The target was the Hha toxicity modulator TomB, from Escherichia coli O157:H7.

Target sequence: MDEYSPKRHDIAQLKFLCETLYHDCLANLEESNHGWVNDPTSAINLQLNELIEHIATFALNYKIKYNEDNKLIEQIDEYLDDTFMLFSSYGINMQDLQKWRKSGNRLFRCFVNATKENPASLSC

Starting nanobody, numbered sequentially along the chain: QLQLVESGGGLVQAGGSMRLSCAASGTIIDAIMGWHRQAPGKQRELVAKILHGKISYDDSVKGRFTISRDNTKNTVYLQMNSLKVEDTAVYYCAATPVSNLYKEYWGQGTQVTVSS

Modelled complex:
Amino acid sequence: MDEYSPKRHDIAQLKFLCETLYHDCLANLEESNHGWVNDPTSAINLQLNELIEHIATFALNYKIKYNEDNKLIEQIDEYLDDTFMLFSSYGINMQDLQKWRKSGNRLFRCFVNATKENPASLSC
Amino acid sequence: QLQLVESGGGLVQAGGSMRLSCAASGTIIDAIMGWHRQAPGKQRELVAKILHGKISYDDSVKGRFTISRDNTKNTVYLQMNSLKVEDTAVYYCAATPVSNLYKEYWGQGTQVTVSS
């Protein structure tokens, strides 16, 4: 039933961080007029930047620790790039929002599959 | 510390083409590079941006403008075709490192004037 696996634990931590970023981004989009959410000097952008750096560092360490360059890591990178693009300037570009939603959906499908299948061979 | 220098602006007739360049003093690989413009009496607005292979355009320039980058020359380009009088503005190059999204670097701007 519950076997400890460092790899599965690390996947769960990555999932938690990515879900936190997704929900923080959604909350900021819902609270604000689109124009001011992207103020690069705002505390919101500082918090997002720190979380993104944490995810990127964790993903890199995961890749090194398990000697893996896999689809999950690729989808995390895609999602982080889309997040950077979405929050990189004043105003929310609807094209950027659509891309961000799509890459988020793909990433979370990868996490669902990773928790069901053999963790040694992560697939999306 | 990153310095950006725009070039390529000037006067052009409506329907014409122009290419802007932005030379960076350092690597731009992990920075969001963008072109912004500010018309007289208007707020500065995003025109185009690029990060790695991801590109985004303002709706008013889609199909007419193309952003590209050459990472080996640390240079970003804006190819502007089918220019309209309403494209008249000062065009600014901007860089935002992904490692620090609240640190923006800006060029001095280059004037683009489209005459009818």

All structures and binding effects described here came from computation rather than measurement.

The first mutant, Y102R in CDR3, was a slightly better predicted binder than the starting design. Binder Tyr102 had rested against target Pro40 and Leu46, whereas arginine lay against target Thr41 and Leu46. A long, flexible side chain may have suited this meeting of loop and helix, though no salt bridge appeared. This mutant became the baseline.

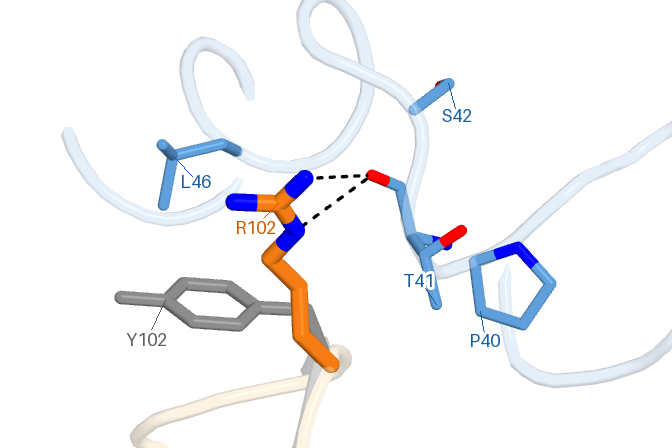
Y102R, with the old side chain in gray, the new one in orange, and target Pro40, Thr41, Ser42 and Leu46 in blue. Dashes in these pictures mark polar contacts in a single prediction; some don't hold up in repeat predictions, and the text doesn't count them.

Together, I32V in CDR1 and T96N in CDR3 were predicted to improve binding greatly. Valine kept isoleucine's contacts with target Phe84 and Ser88 and added contact and a backbone hydrogen bond with Tyr90. Binder Thr96 had lacked a steady partner, but asparagine hydrogen-bonded to target Ser89 and made a backbone hydrogen bond to Tyr90. Binder His36, Leu46 and Lys49 also closed around that tyrosine. Enclosing its ring probably drove the gain, although neither edit could be credited alone. Both were carried forward.

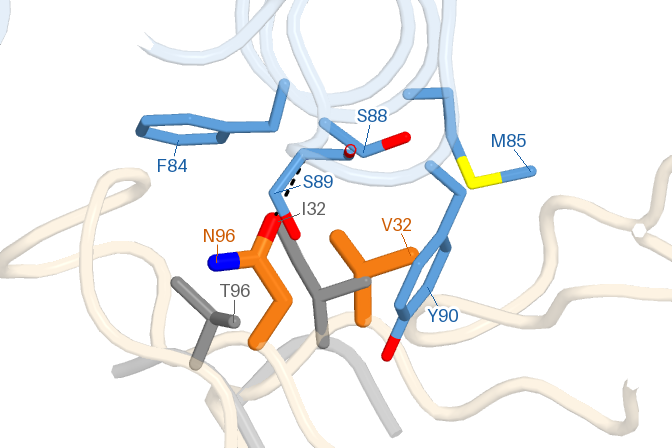
I32V and T96N beside target Phe84, Ser88, Ser89 and Tyr90.

The reversion R102Y left predicted binding about the same. Arginine had by now only grazed target Thr41 and Asn45, while tyrosine spread across Val37, Pro40, Asn45 and Phe87. Binder Val32 and Leu46 lost their hold on target Tyr90, which may have offset the broader contact. The baseline kept arginine.

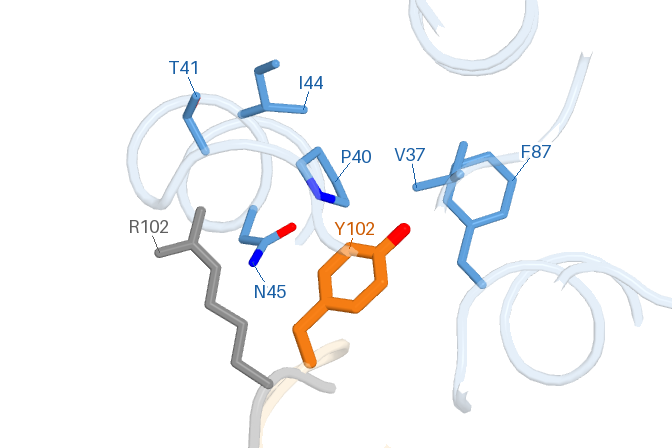
R102Y near target Val37, Pro40, Asn45 and Phe87.

Pairing K54N in CDR2 with E104L in CDR3 made little difference to predicted binding. Asparagine gave up lysine's salt bridges to target Glu78 and Asp82, but hydrogen-bonded to Asp82 and still touched Met85. Leucine traded glutamate's hydrogen bond to target Ser89 for added contact with Tyr90. Gains and losses may have balanced, and neither edit was kept.

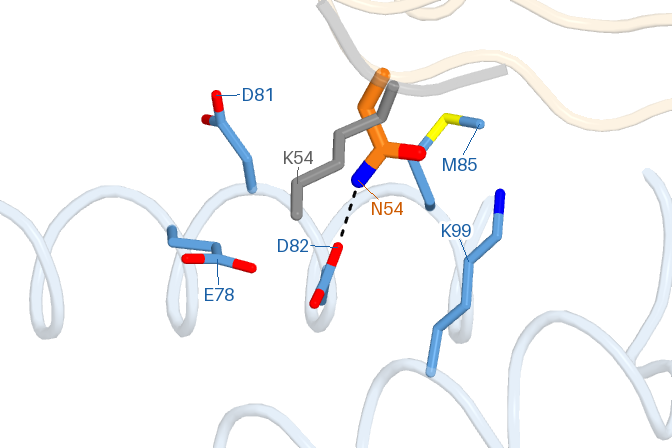
K54N with target Glu78, Asp81, Asp82 and Met85.

L51V, in CDR2, gave a far poorer predicted binder. Leucine had sat against Asp81, Phe84 and Met85 on a target helix, and with valine the nanobody could not be placed reliably. The shorter, beta-branched side chain perhaps failed to reach that surface. Leucine stayed.

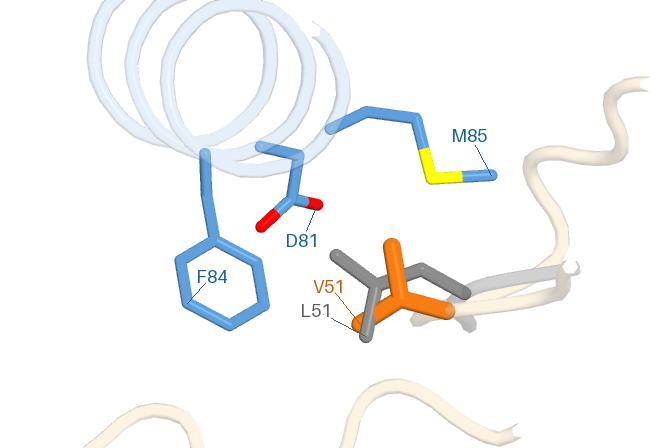
L51V facing target Asp81, Phe84 and Met85.

The CDR3 edit V98T was predicted to improve binding. Threonine, similar to valine in shape, preserved the contact with target Phe84 and gained a backbone hydrogen bond to Asn49, which binder Leu101 now also leaned against. Because the new bond involved the backbone, the hydroxyl may have helped indirectly by adjusting the loop. The edit joined the baseline.

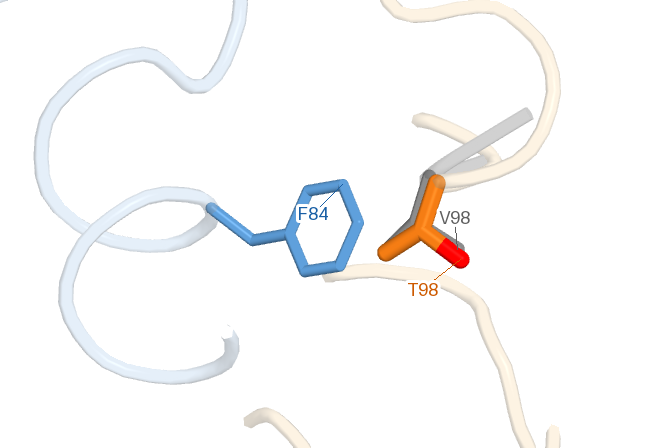
V98T next to target Phe84.

K54Y was predicted to impair binding severely and was dropped. Binder Lys54 had formed salt bridges with target Glu78 and Asp82 while lying along Asp81 and Met85, and the mutant yielded no trustworthy binding arrangement. Since neutral asparagine had been tolerated alongside E104L, the ring's bulk in this acidic patch seemed a likelier cause than lost charge alone.

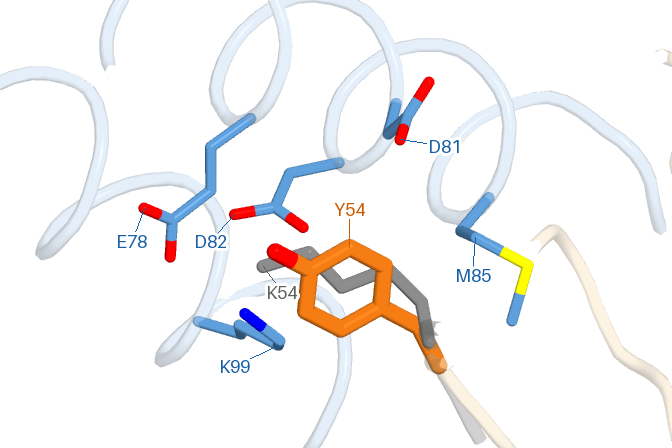
K54Y beside target Glu78, Asp81, Asp82 and Met85.

With K49Q and Y57L, both in CDR2, the nanobody was a much poorer predicted binder. Binder Lys49 had made a salt bridge to target Asp96 and hydrogen bonds to Ser88 and the Met85 backbone, while binder Tyr57 had only brushed target Gln95. The mutant docked differently, with glutamine meeting target Gln13 and Phe16 and leucine finding no steady partner. Losing the lysine's network was the more plausible cause, but the edits were not separated. Both were discarded.

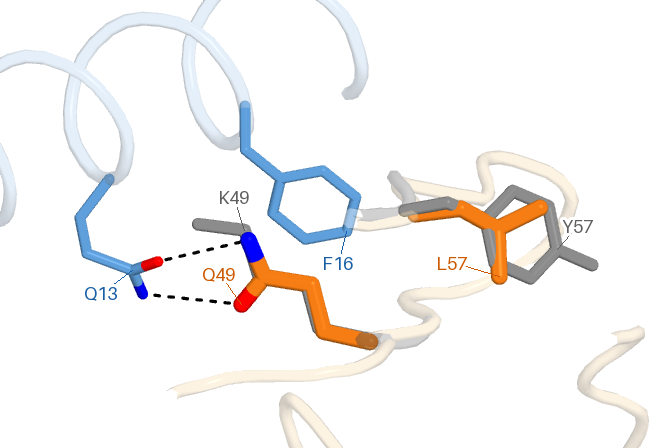
The K49Q and Y57L mutant near target Gln13 and Phe16, with the baseline overlaid on its pose.

R102Y, tried again with Thr98 in the baseline, was predicted to impair binding. Arginine had been touching target Pro40, Thr41 and Leu46. Tyrosine covered target Trp36, Val37, Pro40 and Asn45 and hydrogen-bonded to the last, but binder Asn96 and Thr98 lost hydrogen bonds to target Ser89 and Asn49, respectively. An edit that had been neutral earlier thus seemed to disturb the adjusted CDR3, and it was not kept.

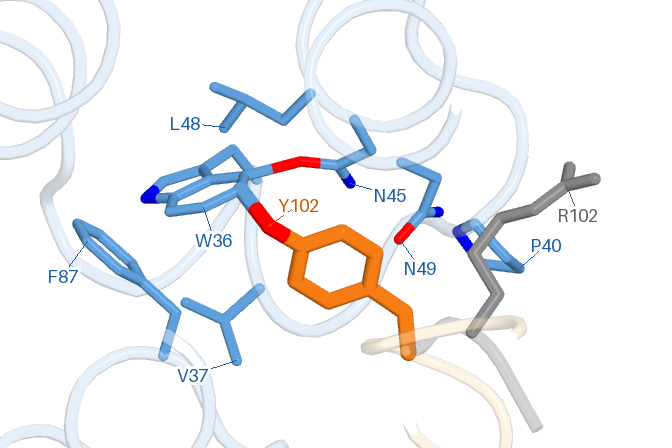
R102Y among target Trp36, Val37, Pro40 and Asn45.

The R102H mutant was a poorer predicted binder than the baseline. Histidine kept contact with target Pro40 and Leu46 and hydrogen-bonded to the Pro40 backbone. However, binder Thr98 and Leu101 both lost their backbone hydrogen bonds to target Asn49, which may have outweighed the local gain. Arginine remained.

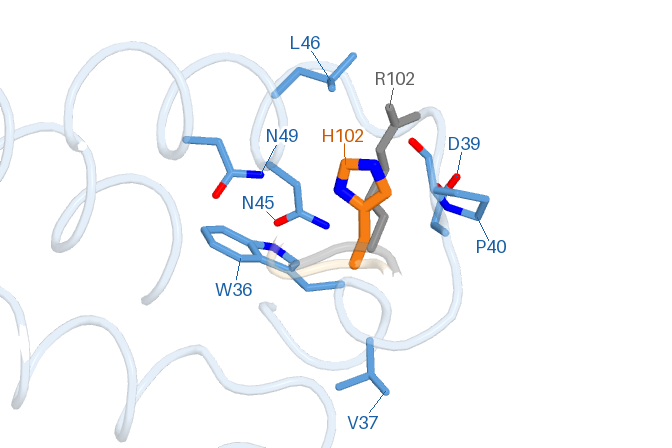
R102H with target Pro40, Asn45, Leu46 and Asn49.

For R102M, the prediction was impaired binding. Methionine touched the same target residues as arginine, Pro40, Thr41 and Leu46, so its own contacts did not explain the result. The cost may have lain elsewhere, as binder Asn96 and Thr98 again lost hydrogen bonds and binder Lys49 parted from target Tyr90. The edit was set aside.

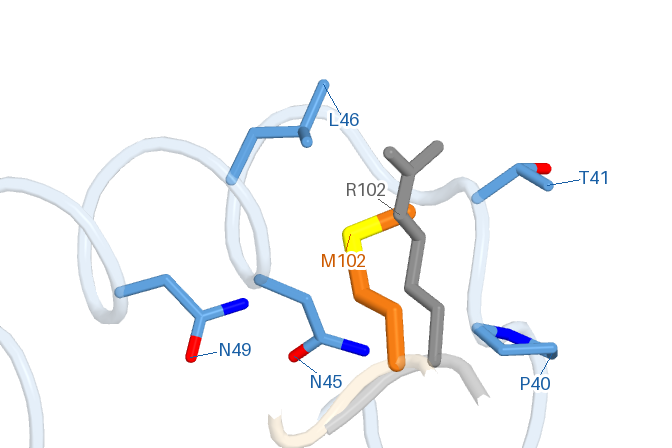
R102M beside target Pro40, Thr41 and Leu46.

N96D had no appreciable effect on predicted binding. The binder's new aspartate, close to asparagine in shape, kept the hydrogen bonds to target Ser89 and Tyr90, suggesting that geometry mattered more than charge here. Binder Thr98 lost its bond to target Asn49 without evident penalty, so that bond alone was unlikely to explain the results at binder position 102. The baseline retained asparagine.

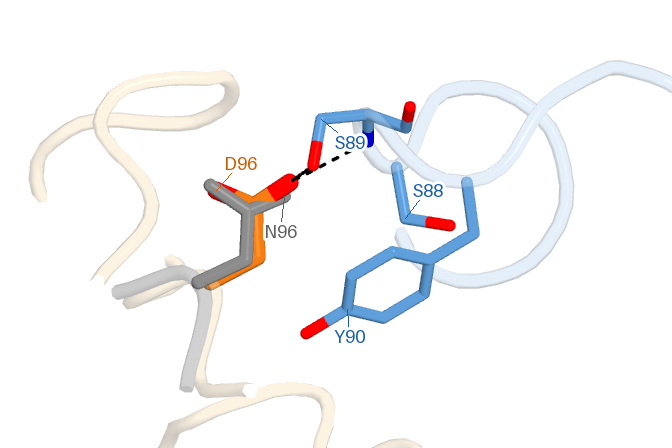
N96D alongside target Ser88, Ser89 and Tyr90.

Combining K49M in CDR2 with N100L in CDR3 was predicted to impair binding sharply, and no dependable model of the complex emerged. Methionine could mimic lysine's hydrocarbon stem but not its salt bridge to target Asp96 or its hydrogen bonds to Met85 and Ser88. Binder Asn100 had made only glancing contact with target Asn49, so suspicion again fell on losing the lysine, without proof. Neither edit went forward.

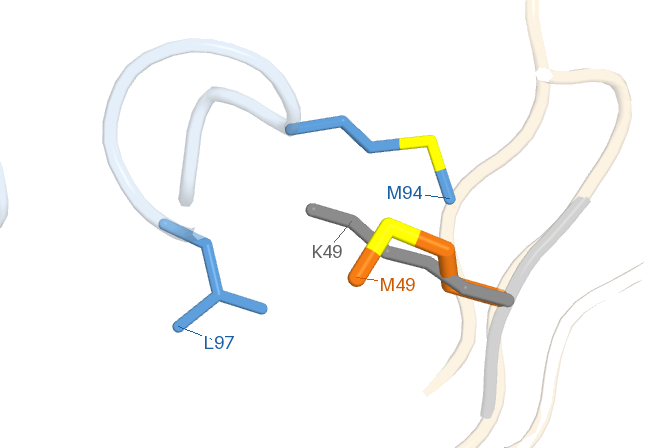
K49M near target Met94 and Leu97, with the baseline overlaid on the mutant's pose.

The adjacent CDR3 edits L101V and R102M produced a poorer predicted binder. Valine still touched target Asn49 and Phe84, but its backbone hydrogen bond went to Trp36 instead of Asn49, while methionine lay against target Pro40, Asn45 and Leu46. Binder Val32 and Leu46 lost contact with target Tyr90. R102M had already been unfavorable alone, leaving valine's share unclear, and both edits were dropped.

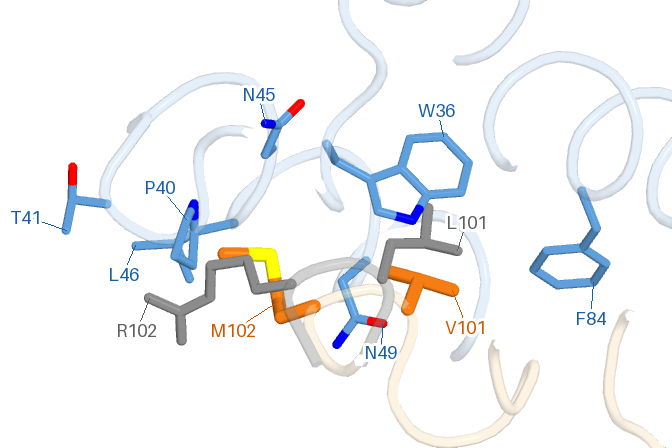
L101V and R102M with target Trp36, Pro40, Leu46, Asn49 and Phe84.

Predicted binding was essentially unchanged by I50E in CDR2. Both isoleucine and glutamate only skimmed target Met85, which probably explained why a charge was tolerated. The baseline stayed as it was.

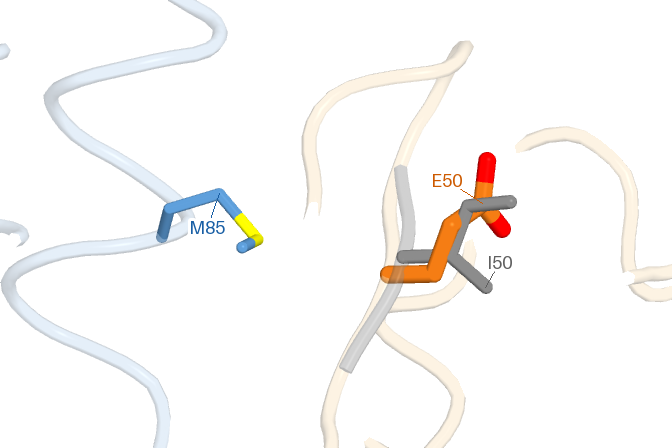
I50E near target Met85.

L51H was about as good a predicted binder as the baseline. Histidine preserved leucine's contacts with target Asp81, Phe84 and Met85 and added a hydrogen bond to Asp81. Set beside the valine result, this suggested that reach and shape mattered more here than a purely hydrophobic side chain. The edit was not adopted.

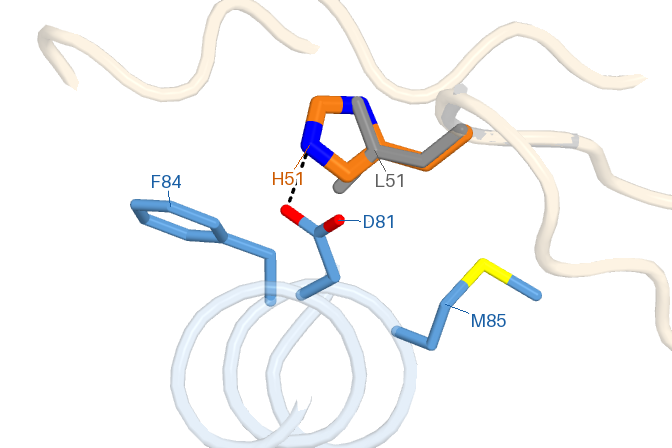
L51H facing target Asp81, Phe84 and Met85.

The best design carried I32V, T96N, V98T and Y102R and was a far better predicted binder than the starting nanobody, with a confidently modelled interface.

Final sequence: QLQLVESGGGLVQAGGSMRLSCAASGTIIDAVMGWHRQAPGKQRELVAKILHGKISYDDSVKGRFTISRDNTKNTVYLQMNSLKVEDTAVYYCAANPTSNLRKEYWGQGTQVTVSS

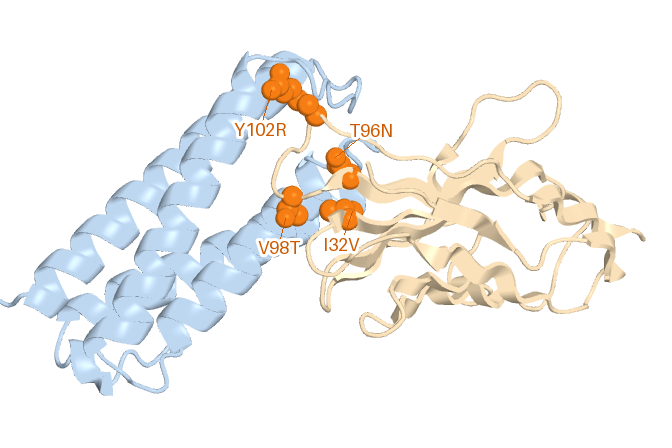
The whole final complex, with the target in pale blue, the binder in pale orange, and the side chains changed by I32V, T96N, V98T and Y102R as orange spheres.

The predictions favored a binder that surrounded the target's Ser89 and Tyr90 loop. That came with binder Val32 and a short hydrogen-bonding residue, asparagine or aspartate, at position 96, supported by framework His36 and Leu46. In CDR2, they favored Lys49 paired with target Asp96, leucine or histidine at position 51 against target Phe84 and Met85, and Lys54 facing target Glu78 and Asp82, although asparagine served there in a double mutant. In CDR3, they favored Thr98 and Leu101 spanning target Asn49 and Phe84, with Arg102 beside target Pro40, Thr41 and Leu46.

On the binder, the predictions argued most strongly against valine at position 51, tyrosine at 54, and both double mutants that removed Lys49. Once Thr98 was present, they also disfavored tyrosine, histidine and methionine at 102, where matching or adding local contacts did not preserve predicted binding.